Target, the type II secretion system minor pseudopilin GspJ: KLNLMQQTMSFLTHDLTQMMPRPVRGEQGQREPALLAGAGVLASESEGMRFVRGGVVNPLMRLPRSNLLTVGYRIHDGYLERLSWPLTDAAGSVKPTTQKLIPADSLRLQFYDGTRWQESWSSVQAIPVAVRMTLHSPQWGEIERIWLLRGPQLSCSPHHQNAEWHWSWC

Starting design, an 80-residue minibinder: PSIEQVAKMFFDEMNALSIEKKSDDLWQLFYQHEGKDLYLFVEKNKESTPEKPIYDIRIVDKNTGELVIEFRLRPPPSPQ

The two are predicted to dock like this:
């Protein structure tokens, strides 16, 4: 009775629209990009991504980094899986909280830099203007959505915009 | 898969309360989630072809008309 599609889209929307341009430290102390994405990221069976998001409520702290959450998305055991590391940057020893989302066997990511869509994201500190996610689910086929990470978030009316703008502005 | 088949798949997945053909290119489902009344629309994309069907899925709050979720679906090949 779980509405996994709606839950999946809700998690992705809240996480992606709050992505922050904050590089992180890896397990070996190396500086890693704000958005790490690509094949095998987070031991994904397909592509994966990891980034820092804001918006975590912390009533004892006022600074944005104290309200941060690291989140990741990957394909694992036939599902899209969300990972989160709440309120800690402890390297190597912290197990993430995992959430099994819709059944999916592949995940493909593309990134809009403001001019072109790219298959990879190489900036250390910047985040994309938009992310396109394409999932393949055995039940549903190919599911595609675009999220705008920077710029105005427009509320759509019930009327559909054309393919390029409906996904960019909704 | 036809628009009807896709709409029926969503009917089952969402545990919908009703399903209605609005036109040859548009089907509407009604369901409830977390105390909200929701419509789910399956709309045939203008670039859709019989060989490569494309549907735009929109979920709307029935009471406010606000778009909740929107995505594009390219369903798997039908066994028939």

The site on GspJ has two parts: a helix carrying Met5, Gln6 and Met9, with Asn3 just before it, and a strand running from Trp140 to Arg145. The binder's fifth strand pairs with that strand, its first helix rests against target Trp140, and its second strand faces target Gln6.

None of these binders has been made or tested, so all structures and binding effects are predictions. Each round mutates the reference, meaning the best design so far, and is judged against it.

Problem: Binder Val68, on the fifth strand, has no steady contact with the target. In terms of predicted binding, is Val68Leu an improvement or a regression over the starting design?

Solution: An improvement, and it becomes the reference. Leu68 only grazes target Arg145, so direct contact explains little. The longer side chain may fit better among its neighbours in the binder.

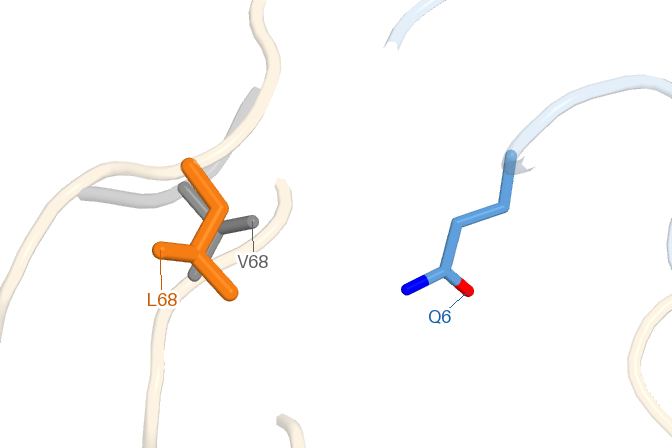
Val68Leu with target Gln6, showing the old side chain in gray, the new one in orange and the target residue in blue. Throughout, dashed lines are the polar contacts of just the one model drawn; some don't hold up in repeat predictions, and the text doesn't count them.

Problem: Binder Pro76, in the loop after the fifth strand, lies against target Trp140 and Gly141. Can Pro76Leu be regarded as beneficial for engaging the target?

Solution: No, it is predicted to be detrimental, and proline stays. Leu76 keeps target Gly141 but trades Trp140 for Pro138, while binder Leu67 loses target Cys156 and Trp167. Proline's rigid ring probably holds the loop in a useful shape.

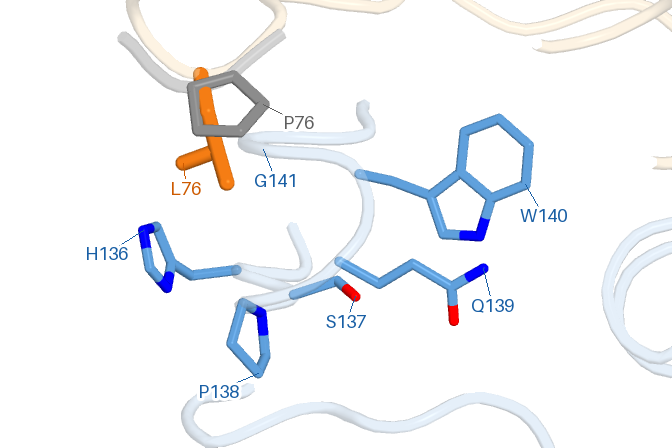
Pro76Leu beside target residues His136 to Gly141.

Problem: Binder Leu73, on the fifth strand, leans on target Trp140. What does Leu73Pro do to complex formation?

Solution: Complex formation is predicted to be strongly disfavoured, so leucine stays. The variant cannot be placed reliably on the target. Proline lacks a backbone NH and fits poorly within a sheet, so it probably distorts the pairing strand as well as removing leucine's hydrophobic contact.

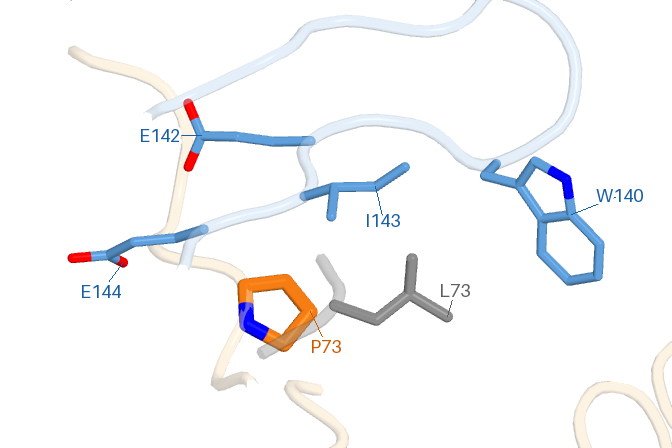
Leu73Pro laid onto the reference's pose, with target Trp140, Glu142, Ile143 and Glu144.

Problem: Binder Arg72 pairs backbone to backbone with target Glu144. Suppose Arg72Ile is swapped in. Would that be an upgrade for binding?

Solution: No, the prediction is more of a wash, and the reference stands. Ile72 keeps the backbone hydrogen bond and meets target Trp165, while binder Leu67 loses target Trp167. This position seems to work mainly through its backbone, which either residue supplies.

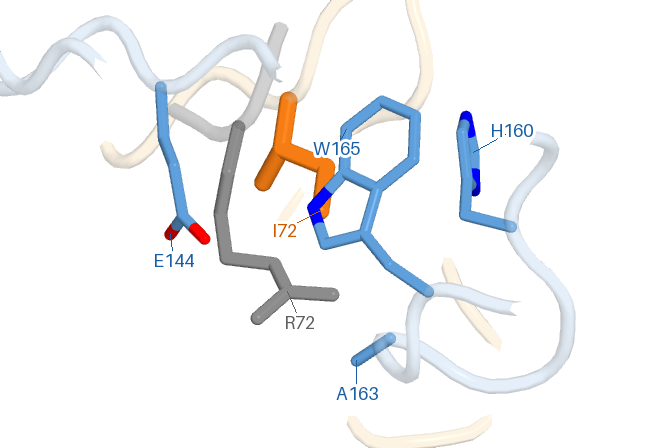
Arg72Ile with target Glu144, His160, Ala163 and Trp165.

Problem: Binder His33, on the second strand, sits against target Gln6. Is binding better after His33Tyr, or not?

Solution: Better, yes, as computed, and the mutation joins the reference. Tyr33 keeps target Gln6 and also reaches Asn3. On the binder's helix, Met9 gains target Gln139, and Phe10 and Glu13 gain target Met5. The larger ring likely covers the start of the target helix more fully and helps the binder settle closer.

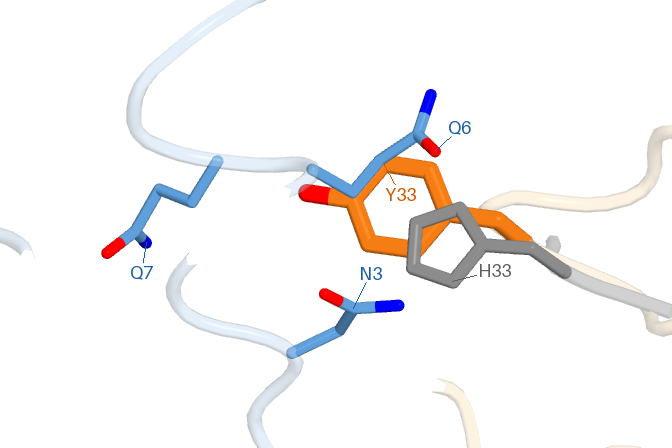
His33Tyr with target Asn3, Gln6 and Gln7.

Problem: Binder Arg74, on the fifth strand, lies along target Glu142, pairs with its backbone, and forms salt bridges with it and Glu144. Is binding preserved, improved or reduced following Arg74Ile?

Solution: Predicted binding is reduced, and arginine stays. Ile74 retains the backbone bond and packing with target Glu142, but the salt bridges vanish. Elsewhere, binder Tyr31 gains packing against target Gln6 and binder Met9 loses target Gln139. The likely cost is the missing positive charge opposite an acidic patch.

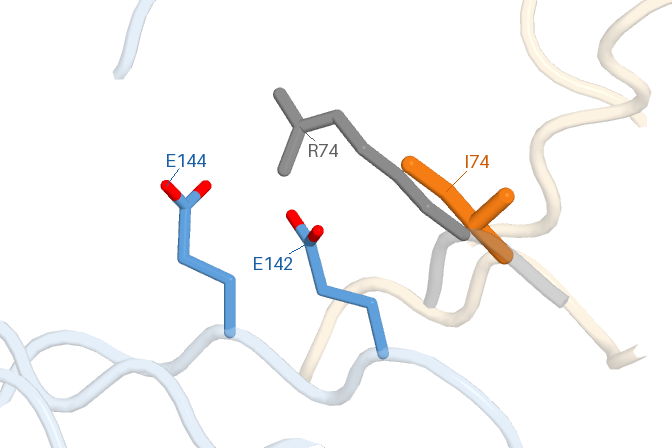
Arg74Ile with target Glu142 and Glu144.

Problem: Binder Phe71, on the fifth strand, nestles among target Met5, Met9, Ile143 and Arg145. For binding, is Phe71His an improvement or a regression over the reference?

Solution: A large predicted regression, and it is dropped. No dependable arrangement of the complex emerges. Phenylalanine fills a mostly hydrophobic pocket between the target's helix and strand, and the smaller, more polar histidine is presumably a poor substitute there.

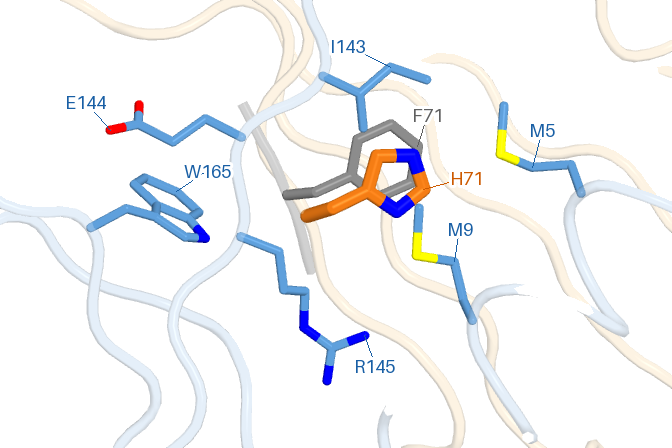
Phe71His with target Met5, Met9, Ile143 and Arg145.

Problem: Binder Leu68 makes only glancing contact with target Arg145. Can Leu68Phe be regarded as beneficial for engaging the target?

Solution: No, it is predicted to be highly detrimental, so leucine remains. Phe68 still just brushes target Arg145. Binder Met14 gains target Asn3 and binder Ile69 gains target Gln6, while binder Glu13 loses packing against target Met5. These shifts do not explain so large a drop; perhaps the binder has room here for leucine but not for an aromatic ring.

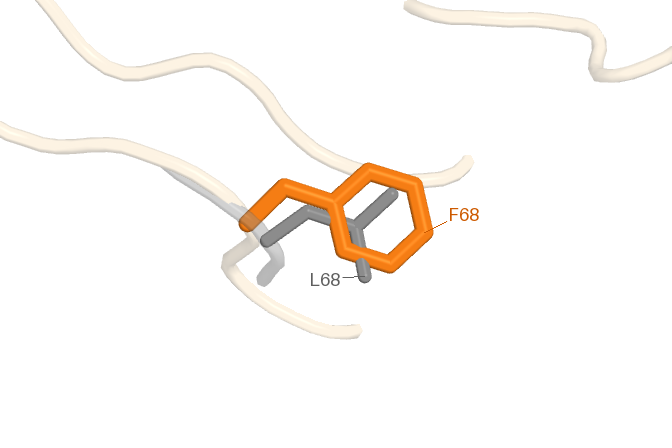
Leu68Phe, with no target residue close enough to be drawn.

Problem: Binder Phe10, on the first helix, touches target Met5 and Trp140. How does Phe10Tyr affect complex formation?

Solution: Complex formation is predicted to be heavily disfavoured, and phenylalanine stays. The variant finds no trustworthy position on the target. Tyrosine adds only a hydroxyl, which suggests a snug, nonpolar space with neither room nor a hydrogen-bond partner for it.

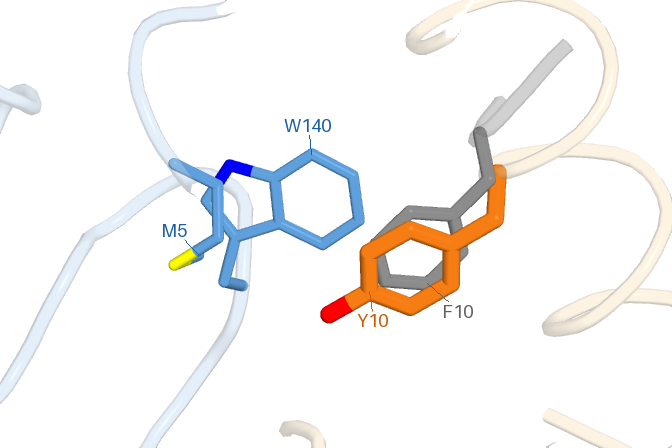
Phe10Tyr with target Met5 and Trp140.

Problem: The binder's own Met9, on the same helix, contacts target Gln139 and Trp140. Suppose Met9Trp is introduced. Would that be an upgrade for binding?

Solution: No, a predicted downgrade, and it is not kept. Trp9 holds on to target Trp140 but loses Gln139. Flexible methionine may follow this surface more closely than a broad, rigid indole can.

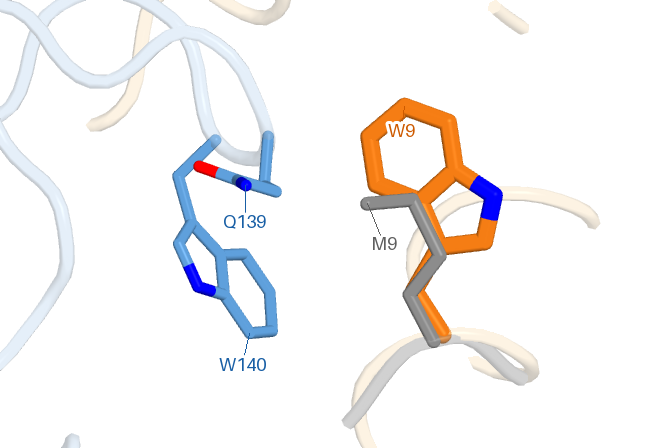
Met9Trp with target Gln139 and Trp140.

Problem: In the current reference, binder Pro76 rests on target Gly141. Is binding better after Pro76His, or not?

Solution: It is predicted to be far worse, and proline remains. His76 touches target His136, Trp140 and Gly141 and hydrogen-bonds to the backbones of Ser137, Pro138 and Gly141. Binder Leu67 and Ile69 gain contacts too. However, the binder's helix gives up links from Met9, Phe10 and Glu13 to target Gln139, Met5 and Leu4, respectively. As with leucine here, new local contacts apparently cannot make up for losing proline's constraint on the loop.

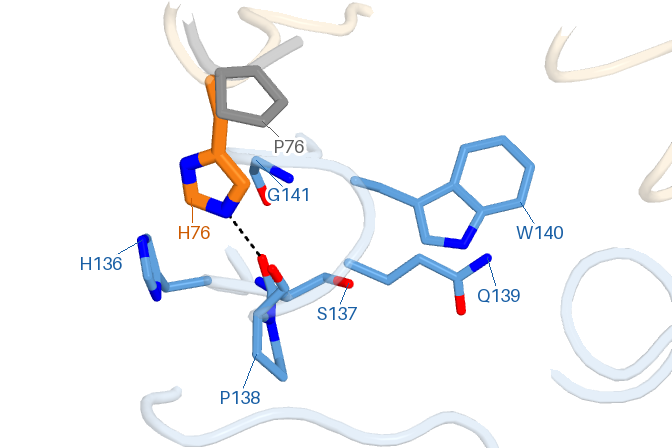
Pro76His beside target residues His136 to Gly141.

Problem: Binder Phe71 still bridges target Met5 and Met9 on one side and Ile143 and Arg145 on the other. Is binding preserved, improved or reduced following Phe71Glu?

Solution: Sharply reduced, by prediction, and the reference is unchanged. The placement of the binder becomes uncertain. Although target Arg145 offers an opposite charge, burying a carboxylate among methionines and isoleucine is probably too costly. Both this and histidine point to a need for hydrophobic bulk.

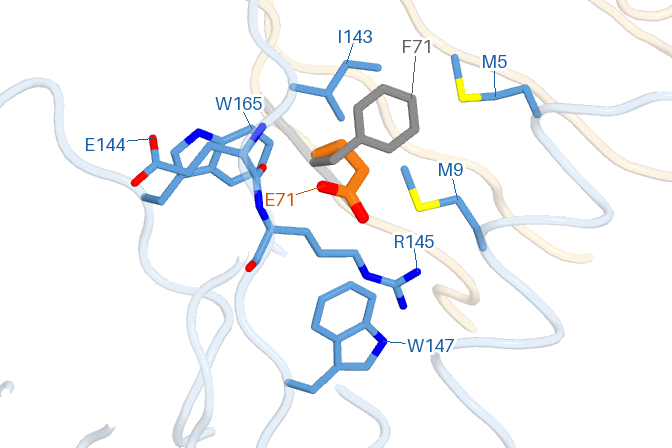
Phe71Glu laid onto the reference's pose, with target Met5, Met9, Ile143 and Arg145.

Problem: Binder Tyr33 covers target Asn3 and Gln6. In terms of binding, is Tyr33Lys an improvement or a regression?

Solution: A predicted regression, so tyrosine stays. Lys33 merely skims target Asn3, Gln6 and Gln7. Binder Glu13 loses its hold on target Leu4 and Met5, though binder Met14, Phe41 and Asp56 pick up target Asn3, Trp167 and Trp169, respectively. A broad ring seems to suit this polar surface better than a smaller ring or a flexible charged chain.

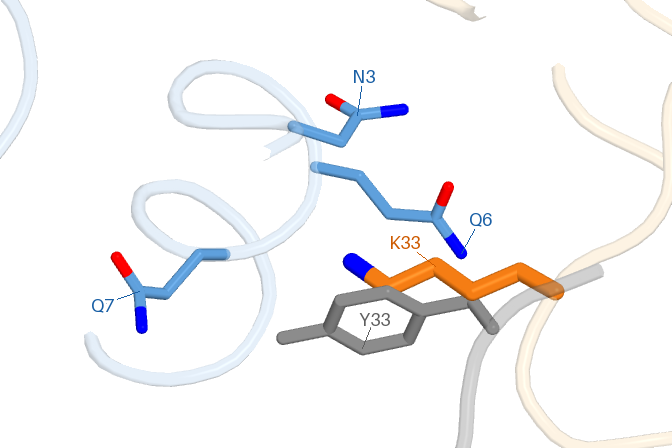
Tyr33Lys with target Asn3, Gln6 and Gln7.

Problem: Binder Met14, on the first helix, currently touches target Met5. Can Met14Phe be regarded as beneficial for engaging the target?

Solution: Yes, it is predicted to be beneficial, and it enters the reference. Phe14 spans target Asn3, Met5 and Trp140. Binder Glu13 trades hydrogen bonds to the backbone of target Leu4 and Met5 for bonding and packing with Gln139. Binder Tyr31 gains packing against target Gln6, while binder Phe10 loses target Met5. The ring probably helps by joining both parts of the site in one hydrophobic cluster.

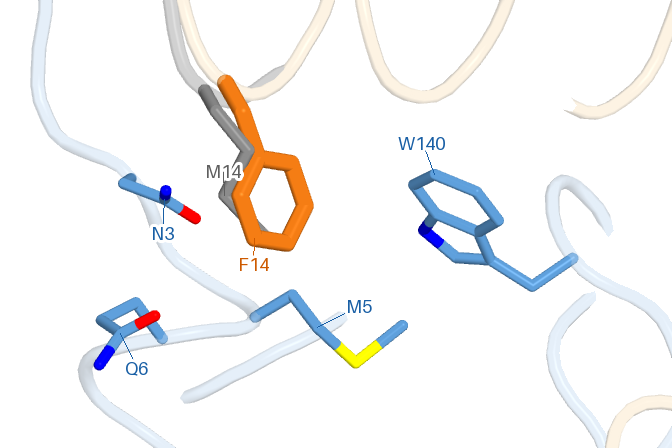
Met14Phe with target Asn3, Met5, Gln6 and Trp140.

Problem: Binder Phe14 now lies among target Asn3, Met5 and Trp140. What does Phe14Glu do to complex formation?

Solution: Complex formation is predicted to be strongly disfavoured, and phenylalanine is retained. Glu14 still touches target Asn3 and Met5, and forms backbone-mediated hydrogen bonds with them and Gln6. However, it does not reach Trp140, and binder Glu13 loses packing against target Gln139. The polar bonds likely fail to repay the cost of burying a charge where methionine or phenylalanine offers nonpolar surface.

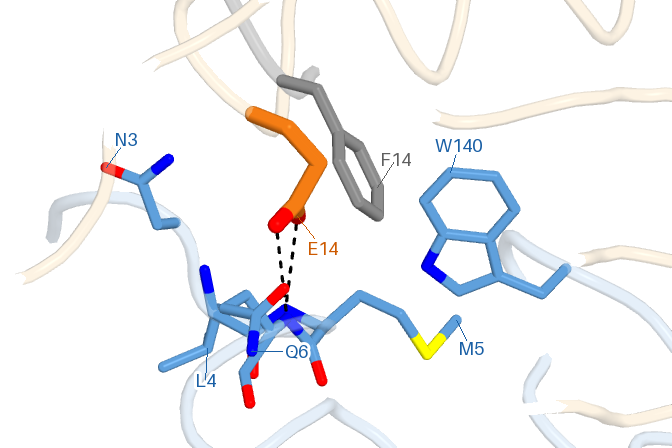
Phe14Glu with target Asn3, Leu4, Met5, Gln6 and Trp140.

Problem: Binder Tyr31, on the second strand, lies against target Gln6 and hydrogen-bonds to it. Suppose Tyr31Phe is swapped in. Would that be an upgrade for binding?

Solution: No, a steep predicted downgrade, and tyrosine stays. Phe31 loses the hydrogen bond and hardly reaches target Gln6. Binder Glu13, Phe14 and Tyr33 also lose packing against target Gln139, Trp140 and Asn3, respectively. The hydroxyl appears to be an anchor that keeps neighbouring contacts aligned.

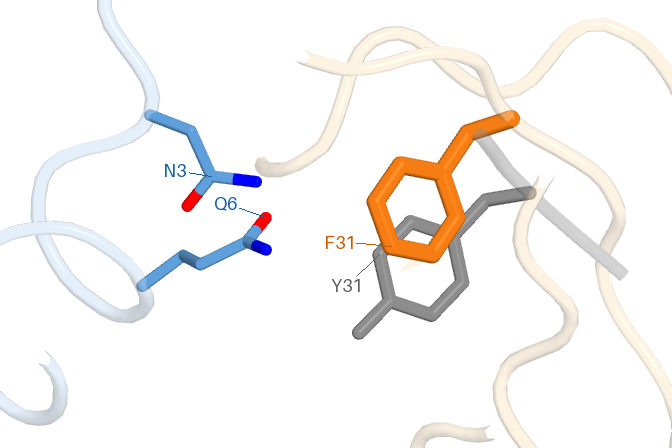
Tyr31Phe with target Asn3 and Gln6.

Problem: Binder Phe41, on the third strand, makes no lasting contact with the target. Is binding better after Phe41Tyr, or not?

Solution: Not better; predicted binding is about the same, and the reference stands. Tyr41 does not engage the target either, which probably explains why the hydroxyl matters so little here.

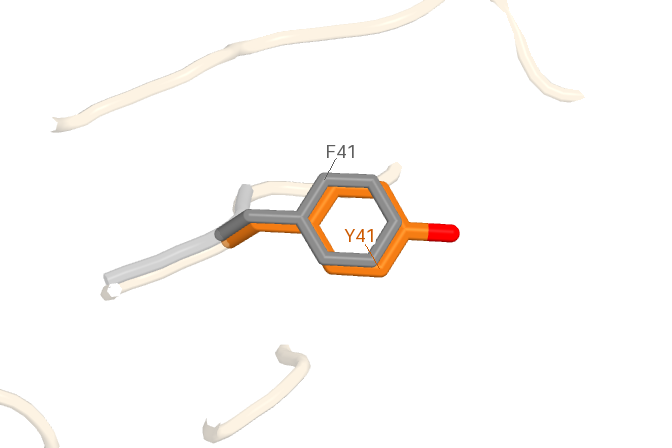
Phe41Tyr, with no target residue close enough to be drawn.

The best design overall is Val68Leu + His33Tyr + Met14Phe. It is predicted to bind far better than the start, and its interface is modelled with confidence.

Final design: PSIEQVAKMFFDEFNALSIEKKSDDLWQLFYQYEGKDLYLFVEKNKESTPEKPIYDIRIVDKNTGELLIEFRLRPPPSPQ

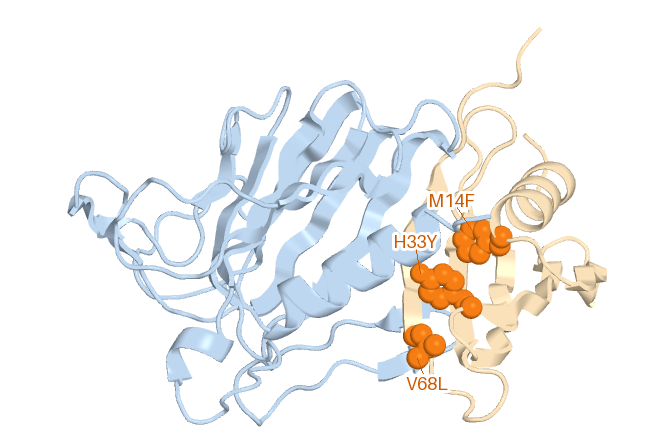
The whole final complex, with the target pale blue, the binder pale orange and the side chains that differ from the start as orange spheres.

Against GspJ, the predictions favour a binder strand that hydrogen-bonds through its backbone to target Glu142, Glu144 and Arg145. On that binder strand, Phe71 fills the hydrophobic pocket, Leu73 meets target Trp140, and Arg74 offers positive charge to the target's glutamates. Position 72 accepts arginine or isoleucine, leucine does best of the residues tried at 68, and proline is preferred in the loop at 76.

On the binder's helix, they favour a flexible methionine at 9 and nonpolar rings at 10 and 14, gathered around target Trp140. Facing target Asn3 and Gln6, they favour tyrosines, apparently for the hydroxyl at 31 and the broad ring at 33. They count against polar or charged groups at binder positions 10, 14 and 71, bulky rings at 9 and 68, and proline within the pairing strand. Extra hydrogen bonds are not expected to help when they cost the hydrophobic packing at 14 or the proline at 76.